# Side-chain substitutions in a nanobody against a Ryr domain protein

The target, from a ryanodine receptor Ryr domain-containing protein: MSTNYSPIQWPVAETLLERQAIFIYEGARLQAAAVNAPIIPEPWDKRDEAFKTQFLGITQKMMGPDRFTDPEAAHDSWWRAYEALGWSYGPVRDTEAKTHPDMVPFADLGWEERMKDAVWIALCEIARQWIVEENPYE

The starting binder, a nanobody (VHH): QVQLVESGGGLVQAGGSLRLSCAASGFTDNIVTMAWFRRAPGKEREFVAAILWDSGRTFYTDSVKGRFTISRDHAKNTVSLQMNSLRPEDTAVYYCATFDYLINDFYWGQGTRVTVSA

Predicted complex (target, then binder):
């Protein structure tokens, strides 16, 4: 620890996966702010461990061969999986009735929902191709 | 259909130890994490610990760091929570959970009760 330098610096042990996840998360937050979304998520550093763990796990899948590359295909896959679990369309998400308002074709989703999926996939692809070093500060 | 069955709950004195286990069946390639949550009487369910299934990387809520250890057994499709130095505030129903990447949601176990007496 240096007494002449009290930096706010990223830990040397920060993983590549964490760098990729933080980029994707904060990119999506900036996009939400840019379009004046009604809810702007909290900064990464203020999110709890449960959220961070799930986001890291999803990011890990998106960095690998099972990633989604097309928002319509990703939505359709999600839709078919919910159908297999017995869910159907309903105007409100209802776990007892097994209804979900997004169980419609991708084209019938609202513009904001379609753009969130598309932006998320794009941010993941940028992270996958361009965030490839674990410790860029050194 | 993923099914999760917790075991190992019980009554223990403060300072004692307990080991919870969660057996998973119907496990798929879409599972990304296994986790433990807990719900104390009158409180919302809260995160305790998680493990990334493929890499084995672990995460803990601050109040349990250094006391609880999550681990996995790939051969048995199980996750365990070793709870040491238990305190009365650890009293809760403990739930095993797993996150499925495709449905973007959790599967939950039935829960196992842990009571820590003063």
């Amino acid at each position: 620890m240096s007494t002449n330098y009290s930096p706010i610096q990223w830990p040397v042990a920060e993983t590549l996966l964490e760098r990729q996840a933080i980029f994707i998360y904060e990119g999506a937050r900036l996009q939400a702010a840019a379009v004046n979304a009604p809810i702007i998520p909290e900064p990464w550093d203020k999110r709890d461990e449960a959220f961070k763990t799930q986001f890291l796990g999803i990011t890990q899948k998106m960095m690998g061969p099972d990633r989604f590359t097309d928002p319509e295909a990703a939505h359709d896959s999600w839709w078919r999986a919910y159908e297999a679990l017995g869910w159907s369309y309903g105007p409100v998400r209802d776990t007892e009735a097994k209804t979900h308002p997004d169980m419609v074709p991708f084209a019938d989703l609202g513009w904001e929902e379609r753009m969130k999926d598309a932006v998320w996939i794009a941010l993941c692809e940028i992270a996958r191709q361009w965030i490839v070093e674990e410790n860029p500060y050194e | 259909q993923v099914q999760l069955v917790e075991s190992g709950g019980g009554l223990v004195q403060a300072g004692g130890s307990l080991r919870l286990s969660c057996a998973a069946s119907g496990f798929t390639d879409n599972i990304v994490t296994m986790a433990w949550f807990r719900r104390a009487p009158g409180k919302e369910r809260e995160f305790v610990a998680a493990i990334l299934w493929d890499s084995g990387r672990t995460f803990y809520t601050d109040s349990v760091k250094g006391r609880f250890t999550i681990s996995r057994d790939h051969a048995k499709n199980t996750v365990s929570l070793q709870m040491n130095s238990l305190r009365p505030e650890d009293t809760a129903v403990y739930y095993c959970a797993t996150f499925d990447y495709l449905i973007n949601d959790f599967y939950w176990g039935q829960g196992t009760r842990v009571t820590v007496s003063a």

The site is mostly helical. Along target residues Glu49 to Lys61, the binder places its Val32, Phe37, Phe47, Phe59 and Phe99, while its CDR3 loop also reaches target Phe68, Ser77, Ala81, Tyr82 and Leu85. Binder Asp54, Arg57 and Asp105 form salt bridges with target Lys61, Glu18 and Arg93, respectively. Numbering is sequential along each chain and follows no antibody scheme.

All structures and binding effects described here are computed, and none is measured. Each mutant is built from and compared with the template, meaning the best design so far.

## 1. R57S

What happens when Arg57 in the binder's CDR2 becomes serine?

Result: The substitution is computed to be unfavorable. Arg57 hydrogen-bonds to target Thr15 and lies against target Glu18 in a salt bridge. The mutant cannot be placed reliably on the target, but serine is uncharged and probably too short to keep these contacts, with no other change to compensate.

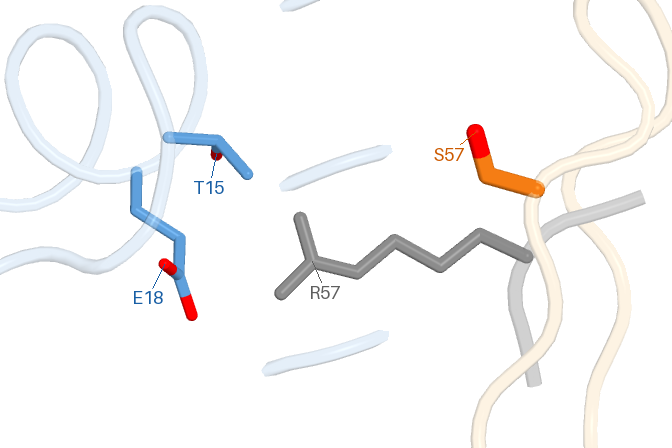
R57S beside target Thr15 and Glu18, with the old side chain in gray, the new one in orange and target residues in blue. In every panel, a dashed line is a polar contact in that particular model; the discussion ignores those that don't recur across predictions.

## 2. L52I/F99W

How does the binder respond to isoleucine at CDR2 position 52 and tryptophan at CDR3 position 99?

Result: The pair is computed to be unfavorable. In the template, Leu52 only grazes target Leu17, Thr53, Gly57 and Gln60, while Phe99 rests against target Gln54 and Ile58. Tryptophan may crowd that helix, but the mutant's binding geometry is uncertain and either substitution could be responsible.

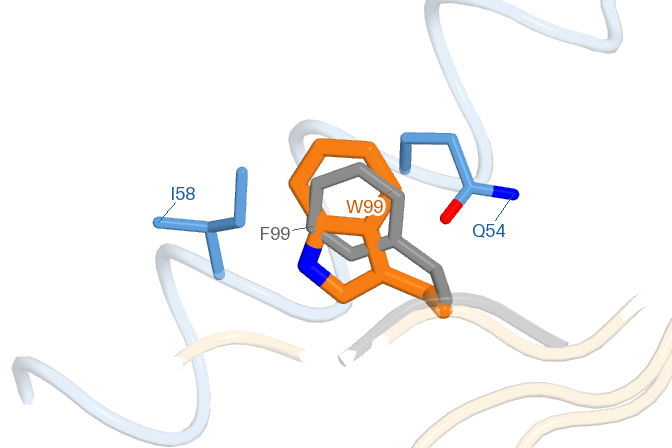
F99W near target Gln54 and Ile58, overlaid on the template's pose.

## 3. I103H

What does histidine do in place of Ile103 in the binder's CDR3?

Result: Histidine is computed to be unfavorable. Ile103 contacts target Tyr82 and Leu85, and its backbone hydrogen-bonds to that tyrosine. No dependable model of the mutant complex emerges. Histidine has the same backbone groups, so the likelier problem is a polar ring against a largely nonpolar patch.

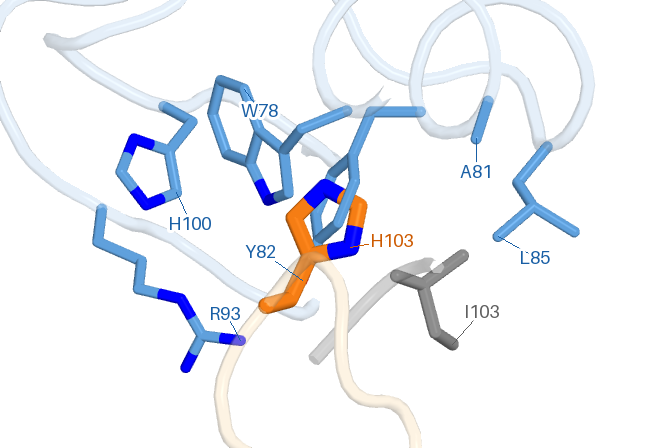
I103H overlaid on the template's pose, among target residues including Trp78, Tyr82 and Leu85.

## 4. T33Q/Y101E

What follows from glutamine at CDR1 position 33 together with glutamate at CDR3 position 101?

Result: Together they are computed to be unfavorable. Binder Thr33 touches target Thr53, and binder Tyr101 lies against target Ile58, Lys61 and Phe68. Where the new side chains settle is unclear. Glutamate would plausibly suit the two hydrophobic neighbors poorly, although its effect cannot be separated from that of the longer glutamine.

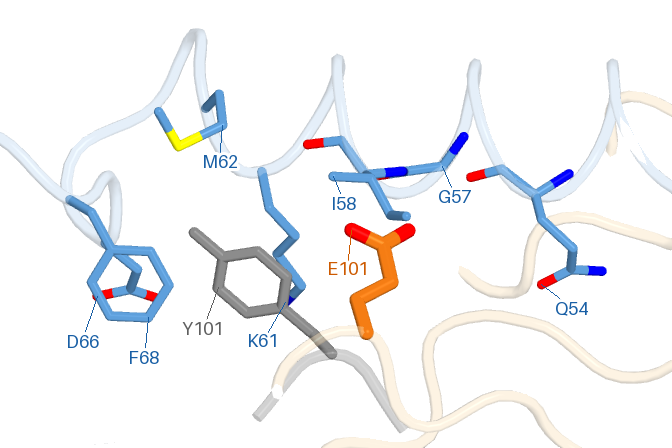
Y101E overlaid on the template's pose, with target residues including Ile58, Lys61 and Phe68.

## 5. D54Y/F59L

How does CDR2 fare with tyrosine for Asp54 and leucine for Phe59?

Result: This mutant is computed to be unfavorable. Tyrosine cannot reproduce the salt bridge from Asp54 to target Lys61, and leucine offers less surface than Phe59 presents to target Thr53 and Leu56. Either difference could matter, and the mutant's model is too uncertain to show new contacts.

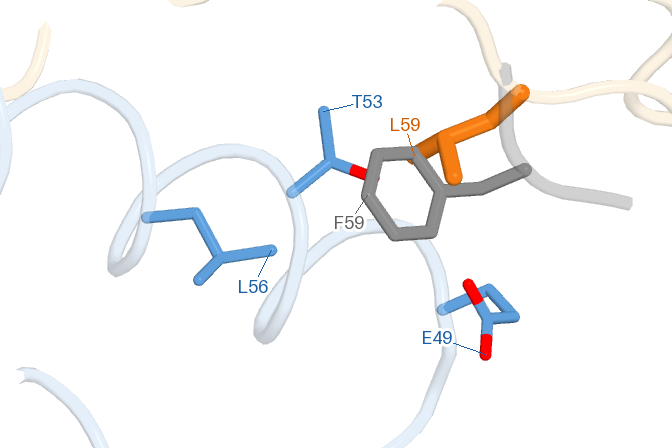
F59L beside target Glu49, Thr53 and Leu56.

## 6. Y101I

What is the effect of exchanging binder Tyr101 for isoleucine?

Result: The exchange is computed to be unfavorable. It removes the ring that meets target Ile58, Lys61 and Phe68, and leaves the binding mode unresolved. Hydrophobicity alone appears insufficient here. Isoleucine branches next to the backbone, which may restrict its reach or alter the loop.

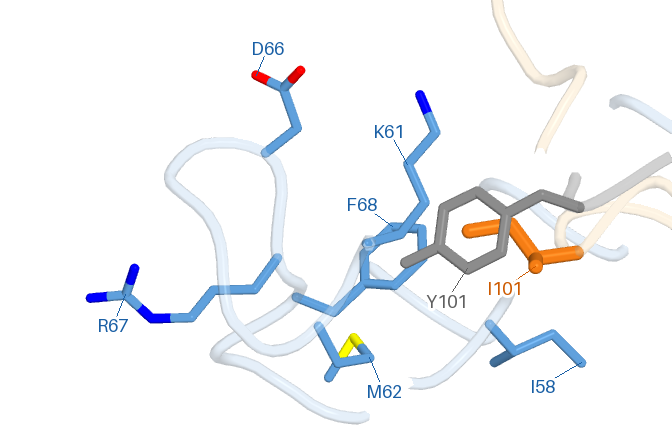
Y101I among target residues including Ile58, Lys61 and Phe68.

## 7. L102W/I103Y

What happens when two adjacent aliphatic residues in CDR3 become aromatic?

Result: The combination is computed to be unfavorable. Binder Leu102 sits against target Ser77 and Ala81, and binder Ile103 against target Tyr82 and Leu85. The mutant has no well-defined docking. Two large rings may be more than this helical surface accommodates, though neither is tested alone.

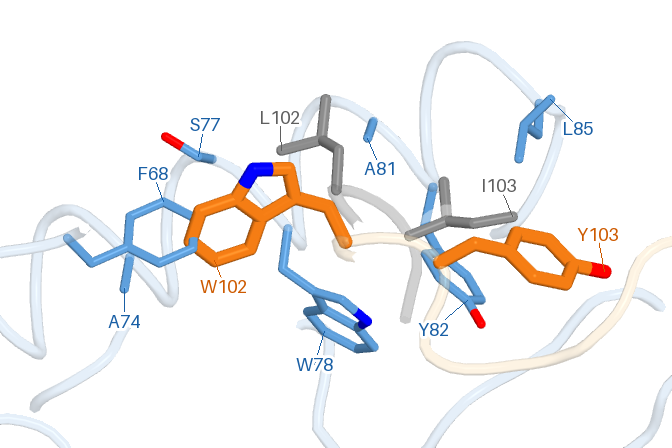
L102W/I103Y overlaid on the template's pose, near target Ser77, Ala81, Tyr82 and Leu85.

## 8. L52A

What comes of trimming binder Leu52 to alanine?

Result: The trimming is computed to be unfavorable. Leu52 makes only glancing contact with target Leu17, Thr53, Gly57 and Gln60, and the mutant's placement is doubtful, so the contacts explain little. Leucine may fill space at the interface or support the shape of CDR2.

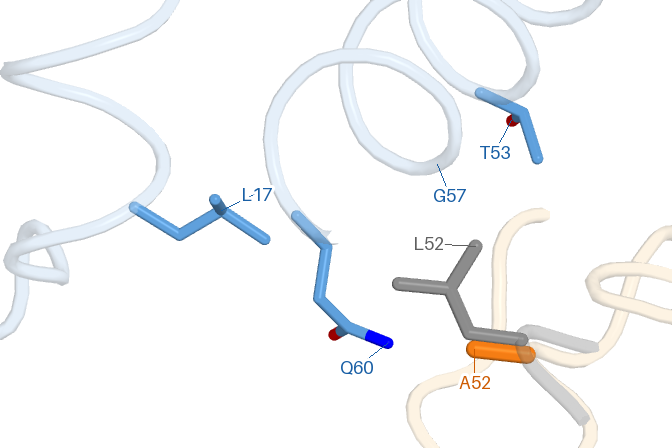
L52A overlaid on the template's pose, with target Leu17, Thr53, Gly57 and Gln60.

## 9. D29R/R57G

How do arginine at CDR1 position 29 and glycine at CDR2 position 57 affect the binder?

Result: Their joint effect is computed to be unfavorable. Binder Asp29 has a backbone hydrogen bond to target Lys61, and binder Arg57 engages target Thr15 and Glu18. No trustworthy complex is predicted for the mutant. The new arginine might repel the lysine, while glycine gives up all side-chain contacts and may loosen CDR2.

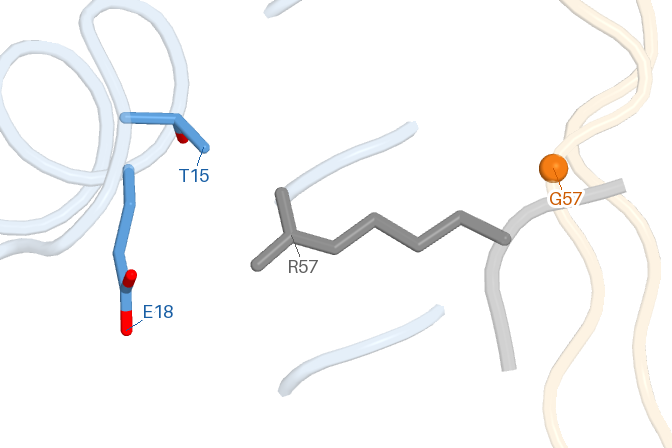
R57G beside target Thr15 and Glu18.

## 10. F59I

What changes when binder Phe59 becomes isoleucine?

Result: The substitution is computed to be roughly neutral, and the template stays as it is. Ile59 keeps the contact with target Thr53 and trades target Leu56 for Glu49. Elsewhere, binder Tyr107 gains contact with target Leu85, and binder Arg57 loses its hydrogen bond to target Thr15. The gains and losses may cancel.

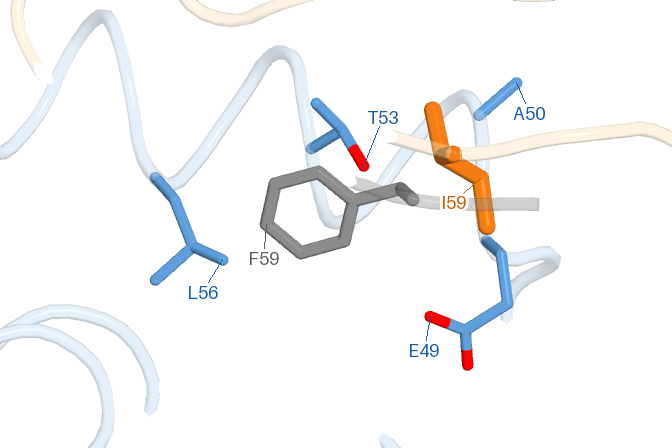
F59I with target Glu49, Ala50, Thr53 and Leu56.

## 11. L102I

What happens when Leu102 in CDR3 is replaced by its isomer, isoleucine?

Result: The replacement is computed to be favorable, and L102I enters the template. Both side chains touch target Ser77, but isoleucine meets target Phe68 in place of Ala81. An aromatic ring probably offers better hydrophobic packing than alanine's methyl group, even though binder Tyr101 loses contact with target Ile58.

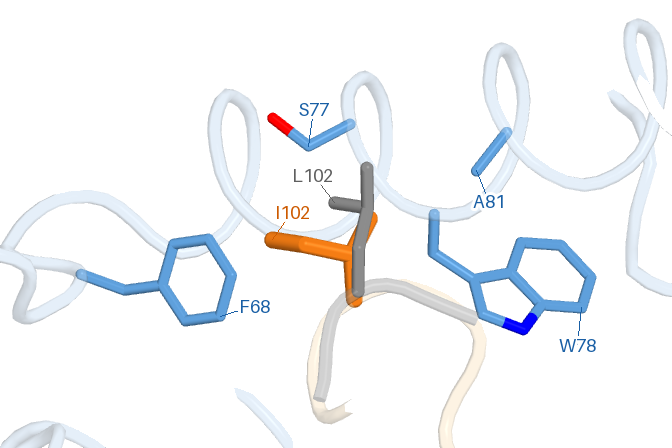
L102I among target Phe68, Ser77, Trp78 and Ala81.

## 12. R57N/I102L

How does the binder fare with asparagine at position 57 and leucine back at 102?

Result: This pair is computed to be strongly unfavorable. In the template, Arg57 forms salt bridges with target Glu14 and Glu18 and a hydrogen bond with target Thr15, while Ile102 contacts target Phe68 and Ser77. The mutant cannot be positioned with confidence. Undoing L102I probably accounts for part of the drop, and losing the salt bridges may add to it.

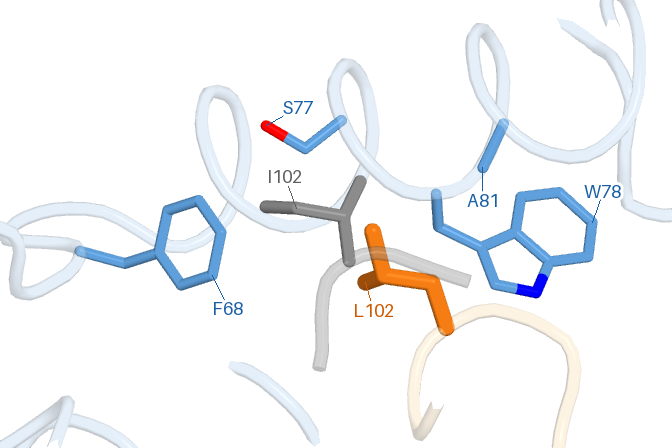
I102L among target Phe68, Ser77, Trp78 and Ala81.

## 13. F106Y

What does adding a hydroxyl to Phe106 in the binder's CDR3 do?

Result: Tyrosine is computed to be favorable, so F106Y joins L102I in the template. Phe106 brushes target Gln54, and Tyr106 brushes both that residue and target Ala50. Such faint contacts do not explain the gain, though a hydroxyl may suit a partly exposed position.

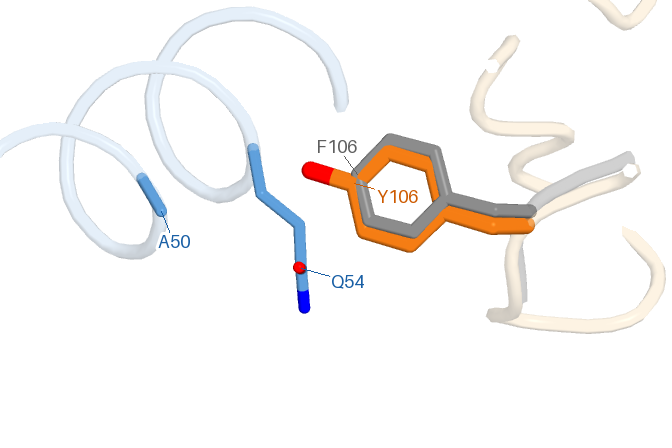
F106Y near target Ala50 and Gln54.

## 14. F59Y/Y106V

What follows when binder Phe59 becomes tyrosine and Tyr106 becomes valine?

Result: The mutant is computed to be strongly unfavorable. Tyr59 retains the contacts with target Thr53 and Leu56, while Val106 skims only target Gln54. Binder Arg57 loses its packing and salt bridge with target Glu18, and now touches target Thr15 without a hydrogen bond. Binder Asp54 gains a salt bridge to target Lys61. The disturbance around Arg57 or the missing ring at 106 may be the cause, but the two substitutions are not separated.

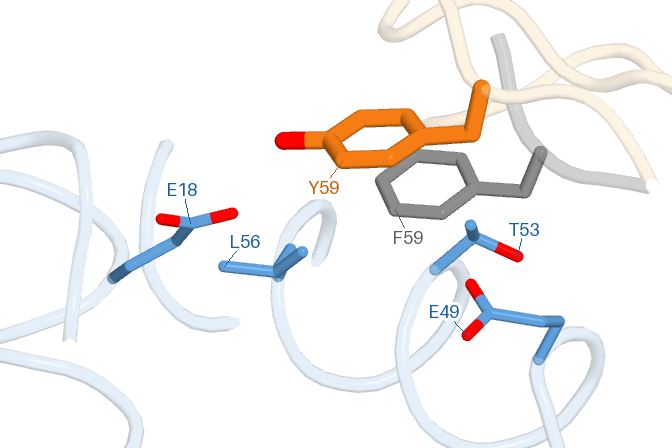
F59Y with target Glu18, Glu49, Thr53 and Leu56.

## 15. F99E

How does glutamate behave in place of binder Phe99?

Result: Glutamate is computed to be unfavorable by a wide margin. Phe99 covers target Gln54 and Ile58, and without it no convincing bound arrangement appears. The likely cost is lost hydrophobic packing, plus the penalty for removing water from a charge beside isoleucine.

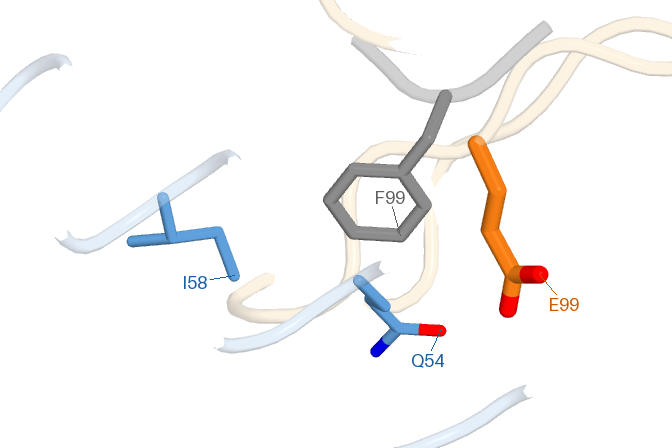
F99E overlaid on the template's pose, beside target Gln54 and Ile58.

## 16. V32Y

What happens when Val32 in the binder's CDR1 grows to tyrosine?

Result: The larger residue is computed to be strongly unfavorable. Val32 fits against target Gly57 and Lys61, where glycine's lack of a side chain allows a close approach to the helix. Tyrosine probably does not fit there, although the mutant's structure is too uncertain to confirm a clash.

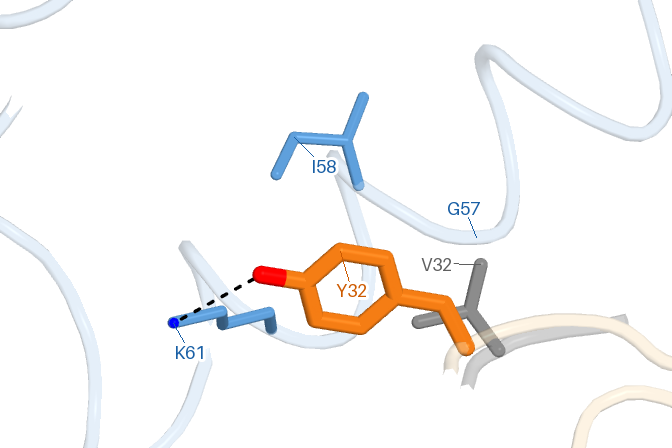
V32Y beside target Gly57, Ile58 and Lys61.

## 17. R57E/Y101L

What is the effect of reversing the charge at binder position 57 while placing leucine at 101?

Result: The combination is computed to be favorable, and both substitutions enter the template. Glu57 gives up arginine's salt bridges to target Glu14 and Glu18 and its hydrogen bond to target Thr15, only grazing Thr15 and Leu17. Binder Leu101 keeps the packing against target Lys61 and Phe68 but lacks tyrosine's hydrogen bond to the backbone of target Asp66.

Elsewhere, binder Ile31 gains a backbone hydrogen bond to target Lys61, binder Asp54 settles against the same lysine, and binder Val32 reaches target Ile58. Leucine, smaller than tyrosine and branched farther out than isoleucine, may permit a closer fit that outweighs the lost bonds. Neither substitution can be credited alone.

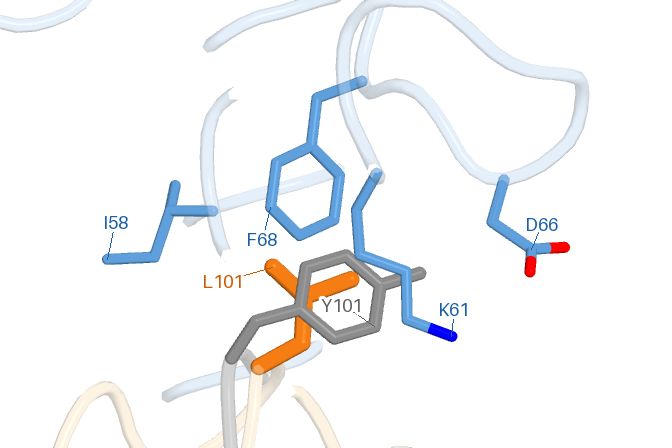
Y101L among target Ile58, Lys61, Asp66 and Phe68.

## 18. D54E

What does lengthening binder Asp54 by one methylene group do?

Result: The lengthening is computed to be strongly unfavorable. Asp54 lies against target Gln60 and Lys61 and forms a salt bridge with the lysine, whereas the mutant yields no reliable complex. Since the charge is unchanged, the position appears to depend on aspartate's shorter reach.

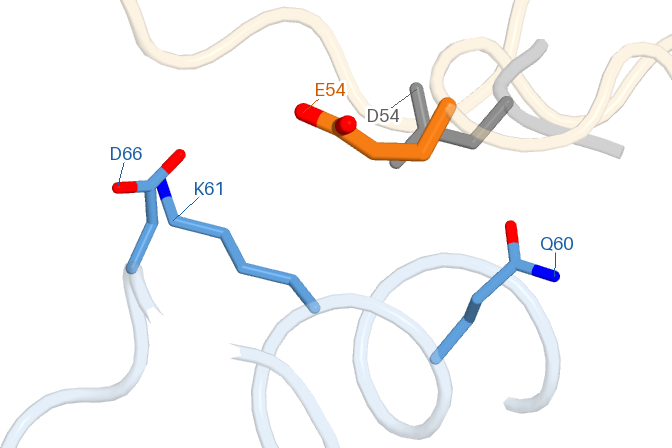
D54E near target Gln60, Lys61 and Asp66.

## The best design and what the target wants

The best design overall carries R57E/Y101L/L102I/F106Y: QVQLVESGGGLVQAGGSLRLSCAASGFTDNIVTMAWFRRAPGKEREFVAAILWDSGETFYTDSVKGRFTISRDHAKNTVSLQMNSLRPEDTAVYYCATFDLIINDYYWGQGTRVTVSA

It is computed to be far more favorable than the starting binder, and its interface is predicted with confidence.

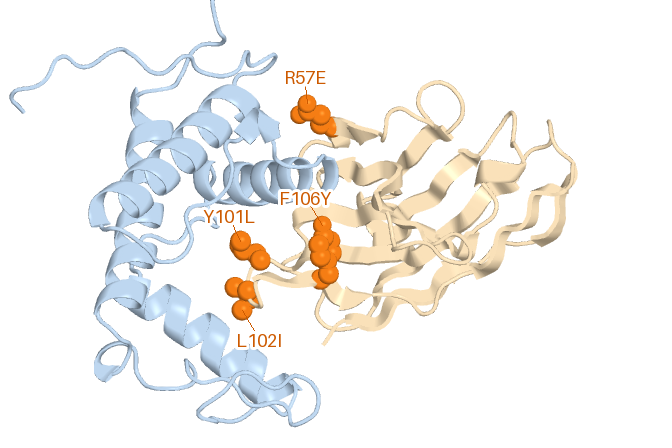
The whole final complex, with the target in pale blue, the binder in pale orange and the side chains that differ from the start as orange spheres.

The predictions favor a closely fitted hydrophobic face along the target's Glu49 to Lys61 stretch, supplied by binder Phe37, Phe47, Phe59 and Phe99 and a compact Val32. Isoleucine serves about equally at 59. In CDR3, they favor aliphatic residues of particular shapes: Leu101 and Ile102 against target Phe68, and Ile103 against target Tyr82 and Leu85. Leucine at binder position 52 and tyrosine at 106 are preferred despite modest contacts.

Among polar contacts, the favored design pairs binder Asp54 with target Lys61 and binder Asp105 with target Arg93, supported by backbone hydrogen bonds from binder Ile31 and Ile103. The salt bridges of binder Arg57 are dispensable in that design, though glutamate there is supported only alongside Leu101.

The predictions argue against a bulky ring at binder position 32, alanine at 52, a longer acid at 54, serine alone at 57, a negative charge at 99, isoleucine at 101 and a polar ring at 103.